Engineer: This site on a gammaproteobacterial phosphatase mixes lysines, arginines and other polar side chains with a few hydrophobic ones, across helices and loops. How does a nanobody cover the greasy parts without leaving polar groups stranded?

The target sequence is: MKVDLHTHSTVSDGELSPADLLGCACDAGVELLAITDHDTLDGYAQASSINSGCELLAGIELSTNWRSVGIHVVGLNISPDNPVLLEGIRQQKSARADRAATIAERLEKAGFPDTLAGAQLVAGKAILGRPHFATYLVESGQVKDIQTTFRKYLGRGKIGDVRENWAPLGDVIAWISAAGGHAILAHPAKYKLTNLKLEELVRDFRAEGGHALEVISGRQDSALTGRLARLAKRQGLMASAGSDFHQPSPHHAGPGEIDPLPQVCKPVWEAW

The starting nanobody is: EVQLVESGGGLVQAGGSLRLSCVASGISIINDVLAWYRQPPGNERDWVATIIDHHLIYADSVKGRFTVSRDNAKNTLYLQMNSLEPEDTATYYCWDYEPDIWGQGTLVTVSS

This is the structural model for those sequences.
């Protein structure tokens, strides 16, 4: 079965509409697709009525924290109408808005007024974050280049480095479980953790009720895939796979352009 | 040791294309803020494009002509440059925000 269980549309930070993303995946031979836009079901919702010849699974990528590290949890095979999950999504949208407002307030104190509206225009429908503030500051001529925006204002420890106030990991997993779905720890290599810290994260994720590790994320070195497969097995987790697709590129995985899971893995989609 | 090494520069006629590579060693480029800069002869270093996680941001002068991409398996950042103009002549550098390092640069010359 050819799957892609991690993709993004224009609803969050991808470049293809949900309809175009679904069509592209279907044309690539994907049999099971999940559109997992950040903290919203709207990508799924917009594509769910389209008859494309491939199956669209209800999915979402939820933002959360593990200790002080921002991480993502993919929810798959969820009931999109579940009231616990929908309230969690509302909470996440509020947290995102609060963080953005705080960044803008701090930038104003640093001499850059009215950045929230400017950053929002840059973001459009995408999730508003530090890159959009950085882009606005550069494009409006207020800061000379992107390096300077992060070095002086938006980087770690700077005035615009506002901590995410996402729901705790356990809550995010519980929302997915309440919706009847499976919780997947997304792109585990992305968090720049030591092997020891990554092992701790995966252990805590399972202890909170997590179901699977994303063993394959996009085009990925086979040694890393092997290491993540062994980690999933050691921790008693199933395995998921996705392209983490955002945009068409000859250098990035397109929808479905991912290697098969190692045979030692227990695919999460076999549980459905 | 953490290093960025650019390659792919050279001489090209106006209207032509080049692809630049920036190979990272000693650090994974996954989840990094990475950028391309250029320094025209006798001028200051100018920002060209940035990739922040999955967001791609371009200077107005290169929008529609240049494309940034990242190959995580090869730990490499790319800059595809199309419809090159003589004003694109510069030494091109890649930059990684953390740990705040630059490559050595690769020269691009666009002849009229």
């Amino acid at each position: 079965m050819k799957v892609d269980l991690h993709t993004h549309s224009t609803v969050s930070d991808g470049e293809l509409s949900p309809a175009d993303l679904l069509g592209c995946a279907c044309d690539a031979g994907v049999e099971l697709l999940a559109i997992t836009d950040h903290d919203t079901l709207d990508g799924y919702a917009q594509a769910s009525s389209i008859n494309s010849g491939c199956e669209l699974l209800a999915g979402i990528e939820l933002s959360t924290n593990w200790r002080s590290v921002g991480i993502h949890v993919v929810g798959l095979n969820i009931s999109p109408d579940n009231p616990v999950l929908l309230e969690g999504i509302r909470q996440q949208k509020s947290a995102r808005a609060d963080r953005a407002a705080t960044i803008a307030e701090r930038l104003e104190k640093a001499g850059f007024p009215d950045t929230l509206a400017g950053a929002q225009l840059v973001a459009g429908k995408a999730i508003l974050g530090r890159p959009h503030f950085a882009t606005y500051l550069v494009e409006s001529g207020q800061v000379k280049d992107i390096q300077t925006t992060f070095r002086k204002y938006l980087g770690r420890g700077k005035i615009g480095d506002v901590r995410e106030n996402w729901a705790p990991l356990g809550d995010v997993i519980a929302w997915i479980s309440a919706a009847g779905g499976h919780a997947i720890l997304a792109h585990p290599a992305k968090y720049k953790l030591t092997n020891l810290k990554l092992e701790e994260l995966v252990r805590d994720f399972r202890a909170e009720g997590g179901h699977a590790l994303e063993v394959i994320s996009g085009r990925q070195d086979s040694a890393l895939t092997g290491r993540l497969a062994r980690l999933a097995k050691r921790q008693g987790l199933m395995a998921s796979a996705g392209s983490d697709f955002h945009q068409p590129s000859p250098h990035h995985a397109g929808p479905g352009e991912i290697d098969p899971l190692p045979q030692v893995c227990k695919p999460v989609w076999e549980a459905w | 040791e953490v290093q960025l090494v650019e390659s792919g520069g050279g001489l090209v006629q106006a209207g032509g294309s080049l692809r630049l590579s920036c190979v990272a060693s000693g650090i994974s480029i996954i989840n990094d803020v990475l950028a391309w800069y250029r320094q025209p002869p006798g001028n200051e270093r100018d920002w060209v494009a940035t990739i922040i996680d999955h967001h791609l941001i371009y200077a107005d002068s290169v929008k529609g002509r240049f494309t940034v991409s990242r190959d995580n398996a090869k730990n490499t950042l790319y800059l595809q440059m199309n419809s090159l103009e003589p004003e694109d002549t510069a030494t091109y550098y890649c930059w990684d925000y953390e740990p705040d390092i630059w490559g050595q640069g690769t020269l691009v010359t666009v002849s009229s």

Analyst: We can judge that one substitution at a time, bearing in mind that every structure and binding effect here is computed, not measured. Numbering runs sequentially along each chain, with no antibody scheme.

Engineer: The binder's Trp95, in CDR3, packs against the target's Gln147. Is W95L worth making?

Analyst: Not for binding; no real change is expected. Leucine still rests on Gln147, while the binder's Tyr37 trades its hydrogen bond to the target's Asp145 for one to Gln147's side chain. The large ring appears dispensable. The starting design remains the current lead.

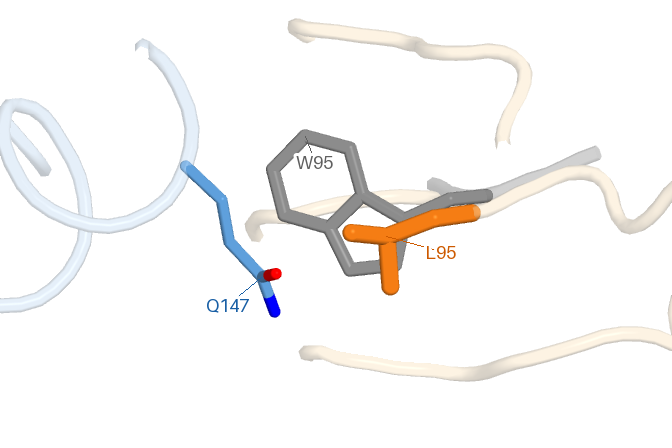
W95L beside the target's Gln147, with the old side chain gray, the new one orange and target residues blue. Here and below, any dashes link polar atoms that lie close in one sampled model; the text follows the consensus of the predictions, so the two can differ.

Engineer: Asp32 in CDR1 forms a salt bridge with the target's Lys192. Where does D32W stand?

Analyst: Level with the current lead in predicted binding, so it isn't kept. Tryptophan packs on Lys192 and hydrogen-bonds to the target's Lys190 backbone, perhaps offsetting the lost charge pair and a few contacts lost elsewhere.

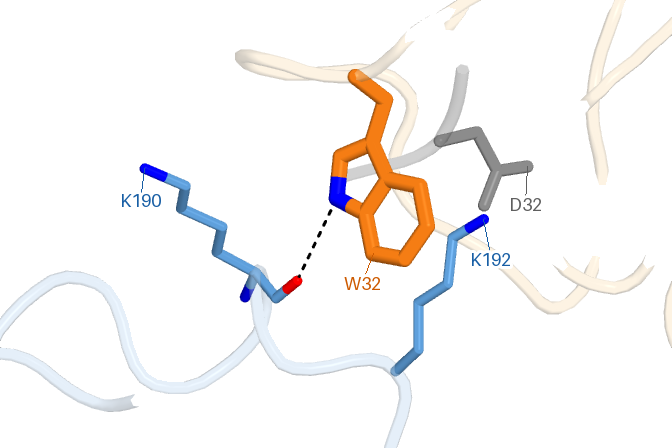
D32W with the target's Lys190 and Lys192.

Engineer: His55 in CDR2 sits against the target's Pro131. True or false: H55F weakens binding.

Analyst: False; binding is predicted to strengthen. Phenylalanine keeps Pro131 and also reaches the target's His132. A wholly nonpolar ring probably suits this helical patch, having no polar atoms to satisfy. This mutant becomes the current lead.

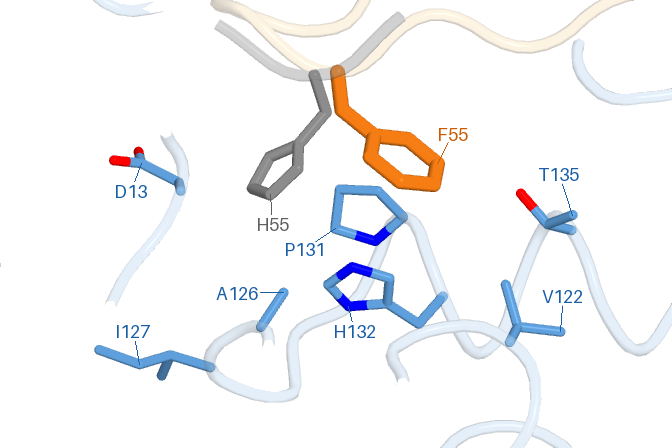
H55F among target residues including Pro131, His132 and Thr135.

Engineer: Ile30 in CDR1 packs on the target's Lys190, and its backbone hydrogen-bonds to Lys192. Is I30T worthwhile?

Analyst: Not for binding, which is predicted to stay about the same. Threonine preserves both contacts, plausibly because it has a similar branched shape and the hydrogen bond needs only backbone. Ile30 stays.

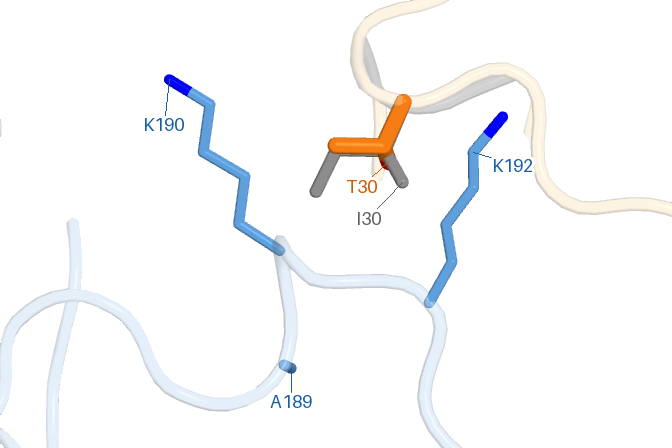
I30T near the target's Ala189, Lys190 and Lys192.

Engineer: Glu98 in CDR3 makes a salt bridge with the target's Arg156. How does E98H compare with the current lead?

Analyst: It is predicted to fall far behind. No reliable bound arrangement emerges, so new contacts can't be described. Losing the negative charge opposite the arginine is a likely cause.

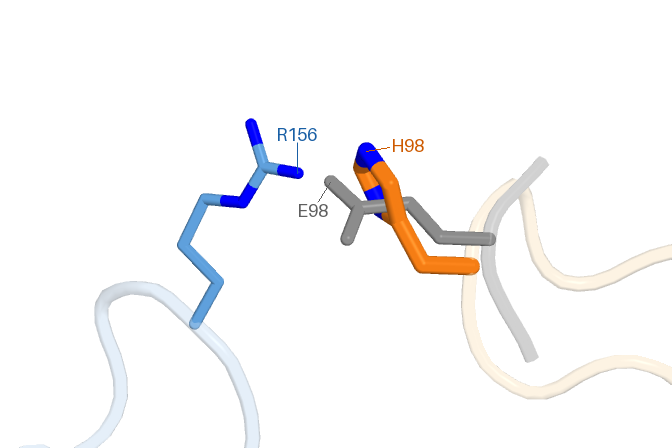
E98H with the target's Arg156.

Engineer: Asp100, also in CDR3, now only grazes the target's Gln147 and Arg151. True or false: D100G weakens binding.

Analyst: True, as predicted, and the mutant's placement is uncertain. Aspartate may attract Arg151 even without close contact, or help shape the loop.

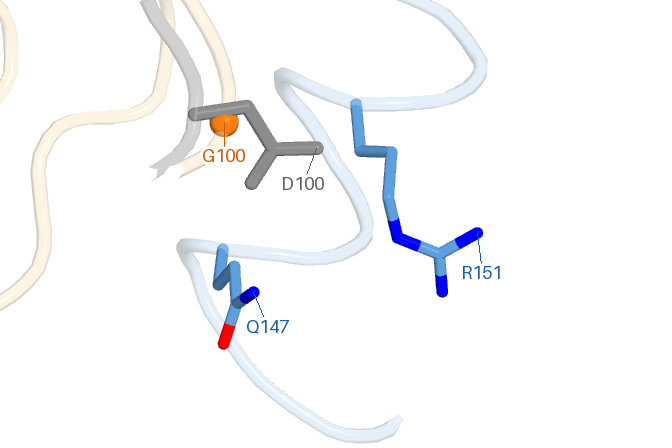
D100G near the target's Gln147 and Arg151.

Engineer: Asp53 in CDR2 makes only glancing contact with the target's Lys190. Is D53M worth a try?

Analyst: Probably not; predicted binding drops sharply, with no dependable model of the complex. So faint a contact doesn't explain that, though the starting design has a salt bridge here, so charge may matter.

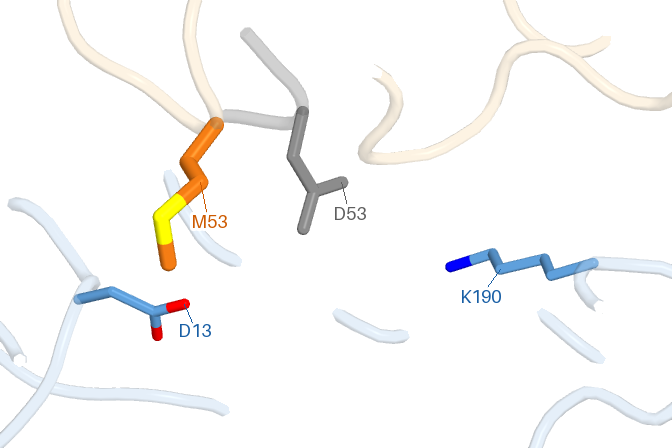
D53M near the target's Asp13 and Lys190.

Engineer: Val33 in CDR1 packs against the target's Phe150. Where does V33Y land?

Analyst: Behind the current lead, by prediction. Tyrosine keeps Phe150 and adds a hydrogen bond to the target's Arg130, so the contacts alone don't account for the loss. Its bulk may be awkward where valine fits.

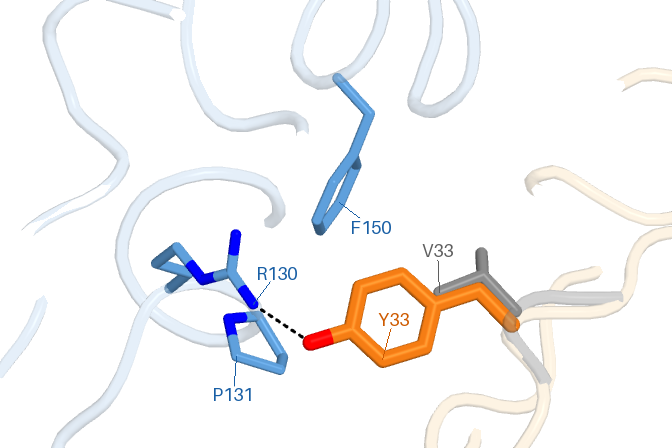
V33Y with the target's Arg130, Pro131 and Phe150.

Engineer: Ser28 in CDR1 hydrogen-bonds through its backbone to the target's Lys192. True or false: S28T weakens binding.

Analyst: False; computed binding barely shifts. Threonine packs on Lys192 in place of that bond, apparently an even trade. Ser28 stays.

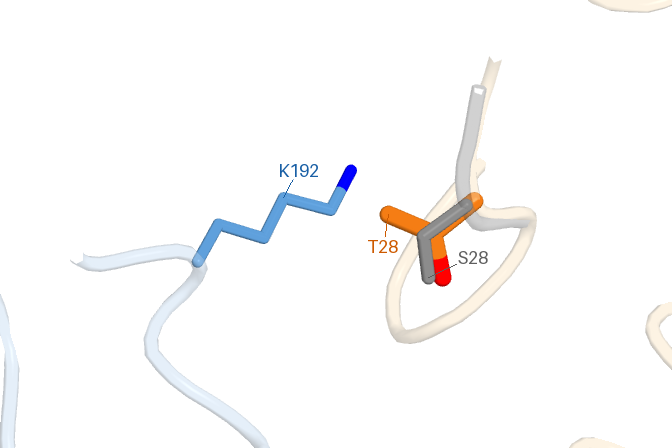
S28T beside the target's Lys192.

Engineer: Back to the binder's Glu98 and its salt bridge with Arg156. Is E98L worth making?

Analyst: Probably not; binding is predicted to fall. Leucine only brushes the target's Arg156 and Lys192, and the binder's Ile30 loses its backbone bond to Lys192. Together with histidine's result, this suggests the carboxylate matters.

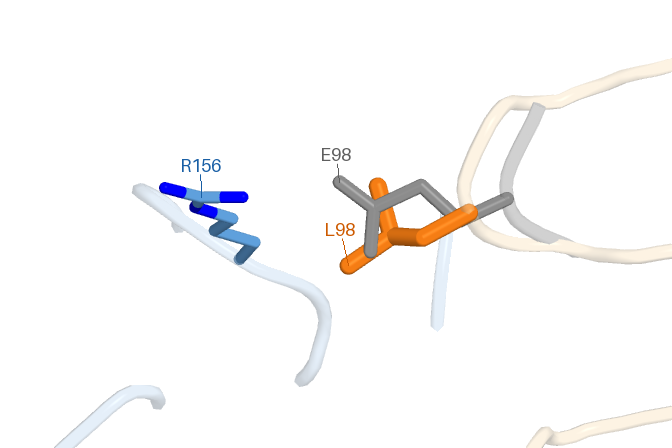
E98L with the target's Arg156.

Engineer: And D100L, replacing the binder's aspartate on the fringe of Gln147 and Arg151: where does that stand?

Analyst: Behind the current lead in the predictions, with no trustworthy placement. Glycine and leucine both lose ground despite their different sizes, which points toward the missing charge.

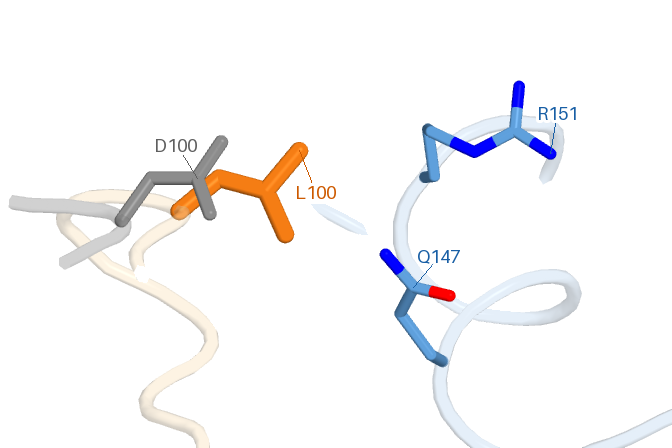
D100L near the target's Gln147 and Arg151.

Engineer: The binder's Trp95 still rests on Gln147. True or false: W95F weakens binding.

Analyst: True, it is predicted to weaken, and how this mutant sits is unclear. Since leucine is tolerated, lost size alone can't be the reason, and the contacts offer no other.

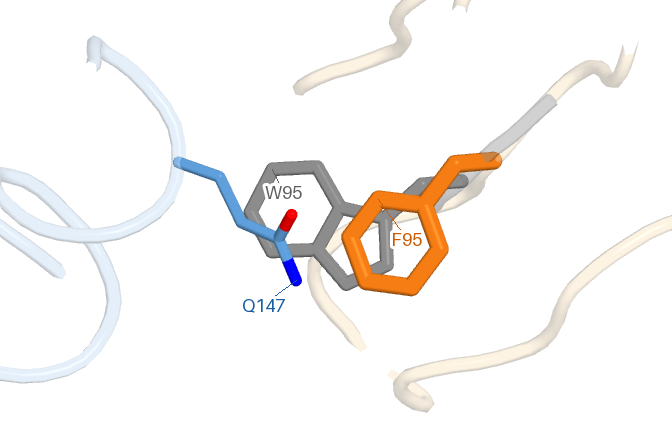
W95F beside the target's Gln147.

Engineer: The binder's Phe55 packs on Pro131 and His132. Is F55Y worthwhile?

Analyst: Probably not; weaker binding is expected, and no convincing complex emerges. Tyrosine adds only a hydroxyl, which may crowd the patch or lack a partner. That fits phenylalanine also beating the polar histidine.

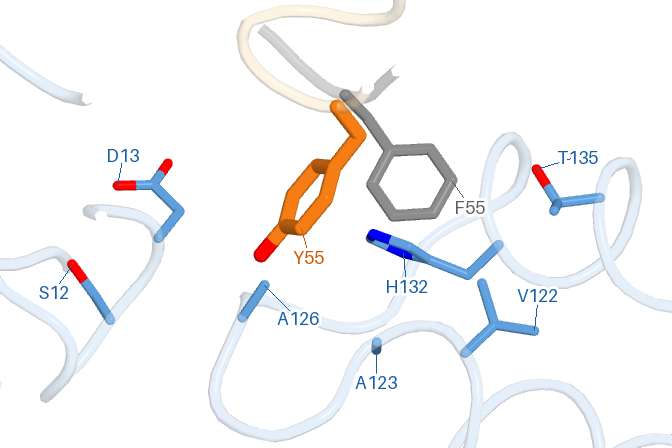
F55Y among target residues including Asp13, His132 and Thr135.

Engineer: Thr50 in CDR2 packs against the target's Ile146. How does T50I compare?

Analyst: It trails the current lead by a wide predicted margin, with no reliable bound arrangement. A hydrophobic neighbor doesn't guarantee that a greasier residue helps. Added bulk or the lost hydroxyl could be responsible.

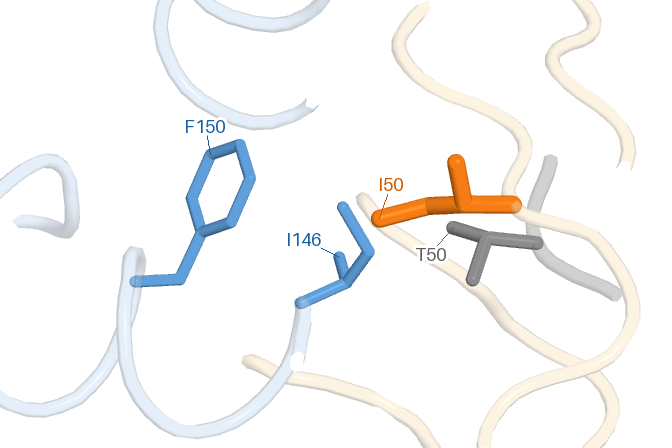
T50I with the target's Ile146 and Phe150.

Engineer: Again at the binder's Trp95, against Gln147, true or false: W95T weakens binding.

Analyst: False; the prediction is stronger binding. Threonine hydrogen-bonds to the target's Arg151, and Gln147 gains a bond to the binder's Val33 backbone and packing against its Ala35. Some contacts go, including the Glu98 salt bridge and Ser28 backbone bond. A small polar residue seems to make room for Gln147 while offering a hydroxyl that leucine and phenylalanine lack. This is now the current lead.

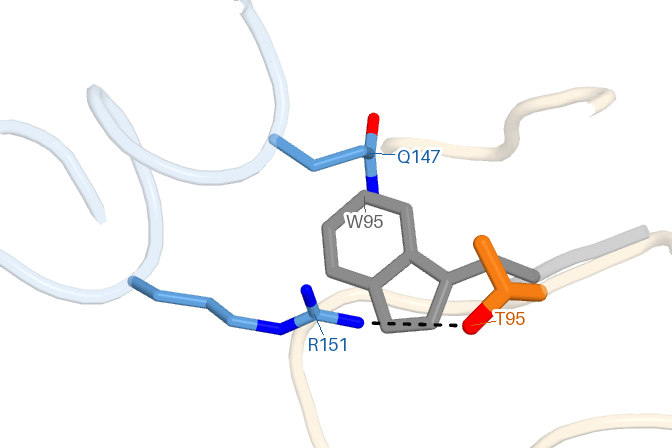
W95T with the target's Gln147 and Arg151.

Engineer: In this lead, the binder's Thr50 packs on Ile146 and also hydrogen-bonds to Gln147. Is T50V worth making?

Analyst: Probably not; a large loss is predicted, and the mutant can't be placed with confidence. Valine is nearly threonine's shape, so the hydroxyl, which isoleucine also lacks, looks important. Its role may go beyond the Gln147 bond, since T50I suffers in a lead without it.

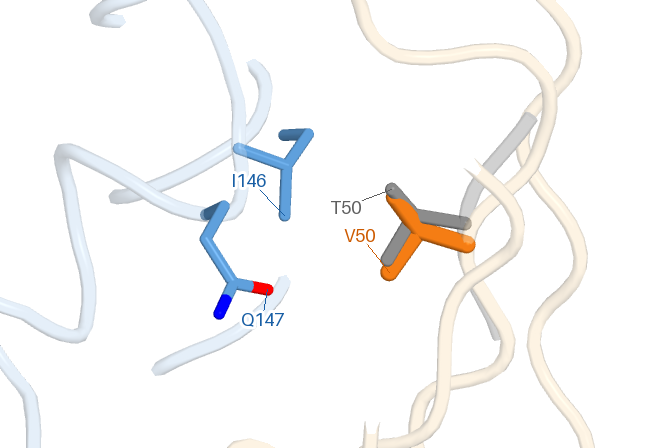
T50V with the target's Ile146 and Gln147.

Engineer: Tyr97 in CDR3 packs on the target's Phe150, Arg151 and Gly155, and hydrogen-bonds to the Arg156 backbone. Where does Y97N stand?

Analyst: Ahead in predicted binding, so it becomes the current lead. Asparagine keeps only Phe150 and Arg151, but the binder regains Glu98's salt bridge to Arg156 and Ser28's backbone bond to Lys192. The smaller side chain may let the loops settle closer to those basic residues.

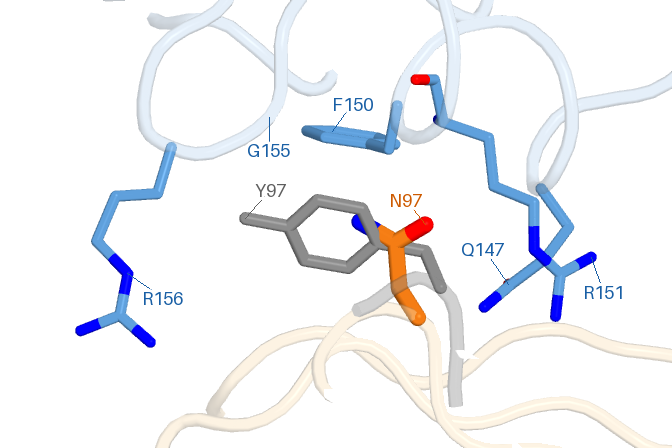
Y97N among the target's Gln147, Phe150, Arg151, Gly155 and Arg156.

Engineer: Which design comes out best overall?

Analyst: The one carrying H55F/W95T/Y97N. It is predicted to bind far better than the start, though its modelled interface is only moderately certain.

Its sequence is: EVQLVESGGGLVQAGGSLRLSCVASGISIINDVLAWYRQPPGNERDWVATIIDHFLIYADSVKGRFTVSRDNAKNTLYLQMNSLEPEDTATYYCTDNEPDIWGQGTLVTVSS

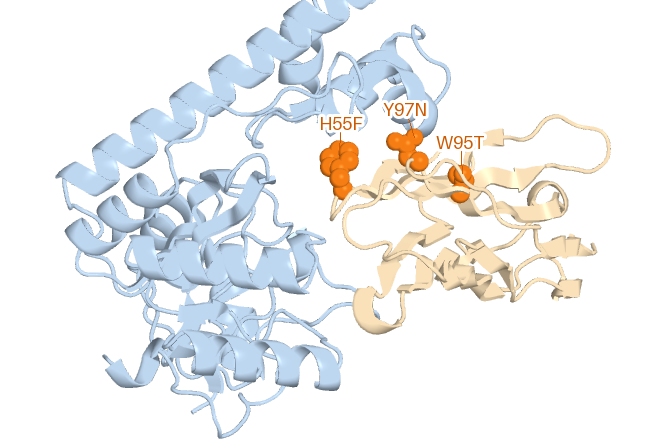
The whole final complex, with the target pale blue, the binder pale orange and side chains that differ from the start as orange spheres.

Engineer: So what does this target want from a binder?

Analyst: The predictions favor nonpolar cover for its hydrophobic spots: the binder's Phe55 on Pro131 and His132, and a compact Val33 on Phe150. Around the target's Gln147 and Arg151, they favor small polar side chains, namely Thr50, Thr95 and Asn97. They also favor keeping the binder's acids: Glu98 opposite Arg156, Asp100 opposite Arg151, and Asp53, whose role is less clear. Framework residues supply further contacts, Tyr37 and Trp47 near the target's Asp145 and Tyr78 on His251, though no substitution probes them.

Binder positions 28, 30 and 32, near the target's Lys190 and Lys192, tolerate the changes tried without gaining from them. The predictions argue against neutralizing 53, 98 or 100, removing the hydroxyl at 50, or placing tyrosine at 33 or 55 or phenylalanine at 95.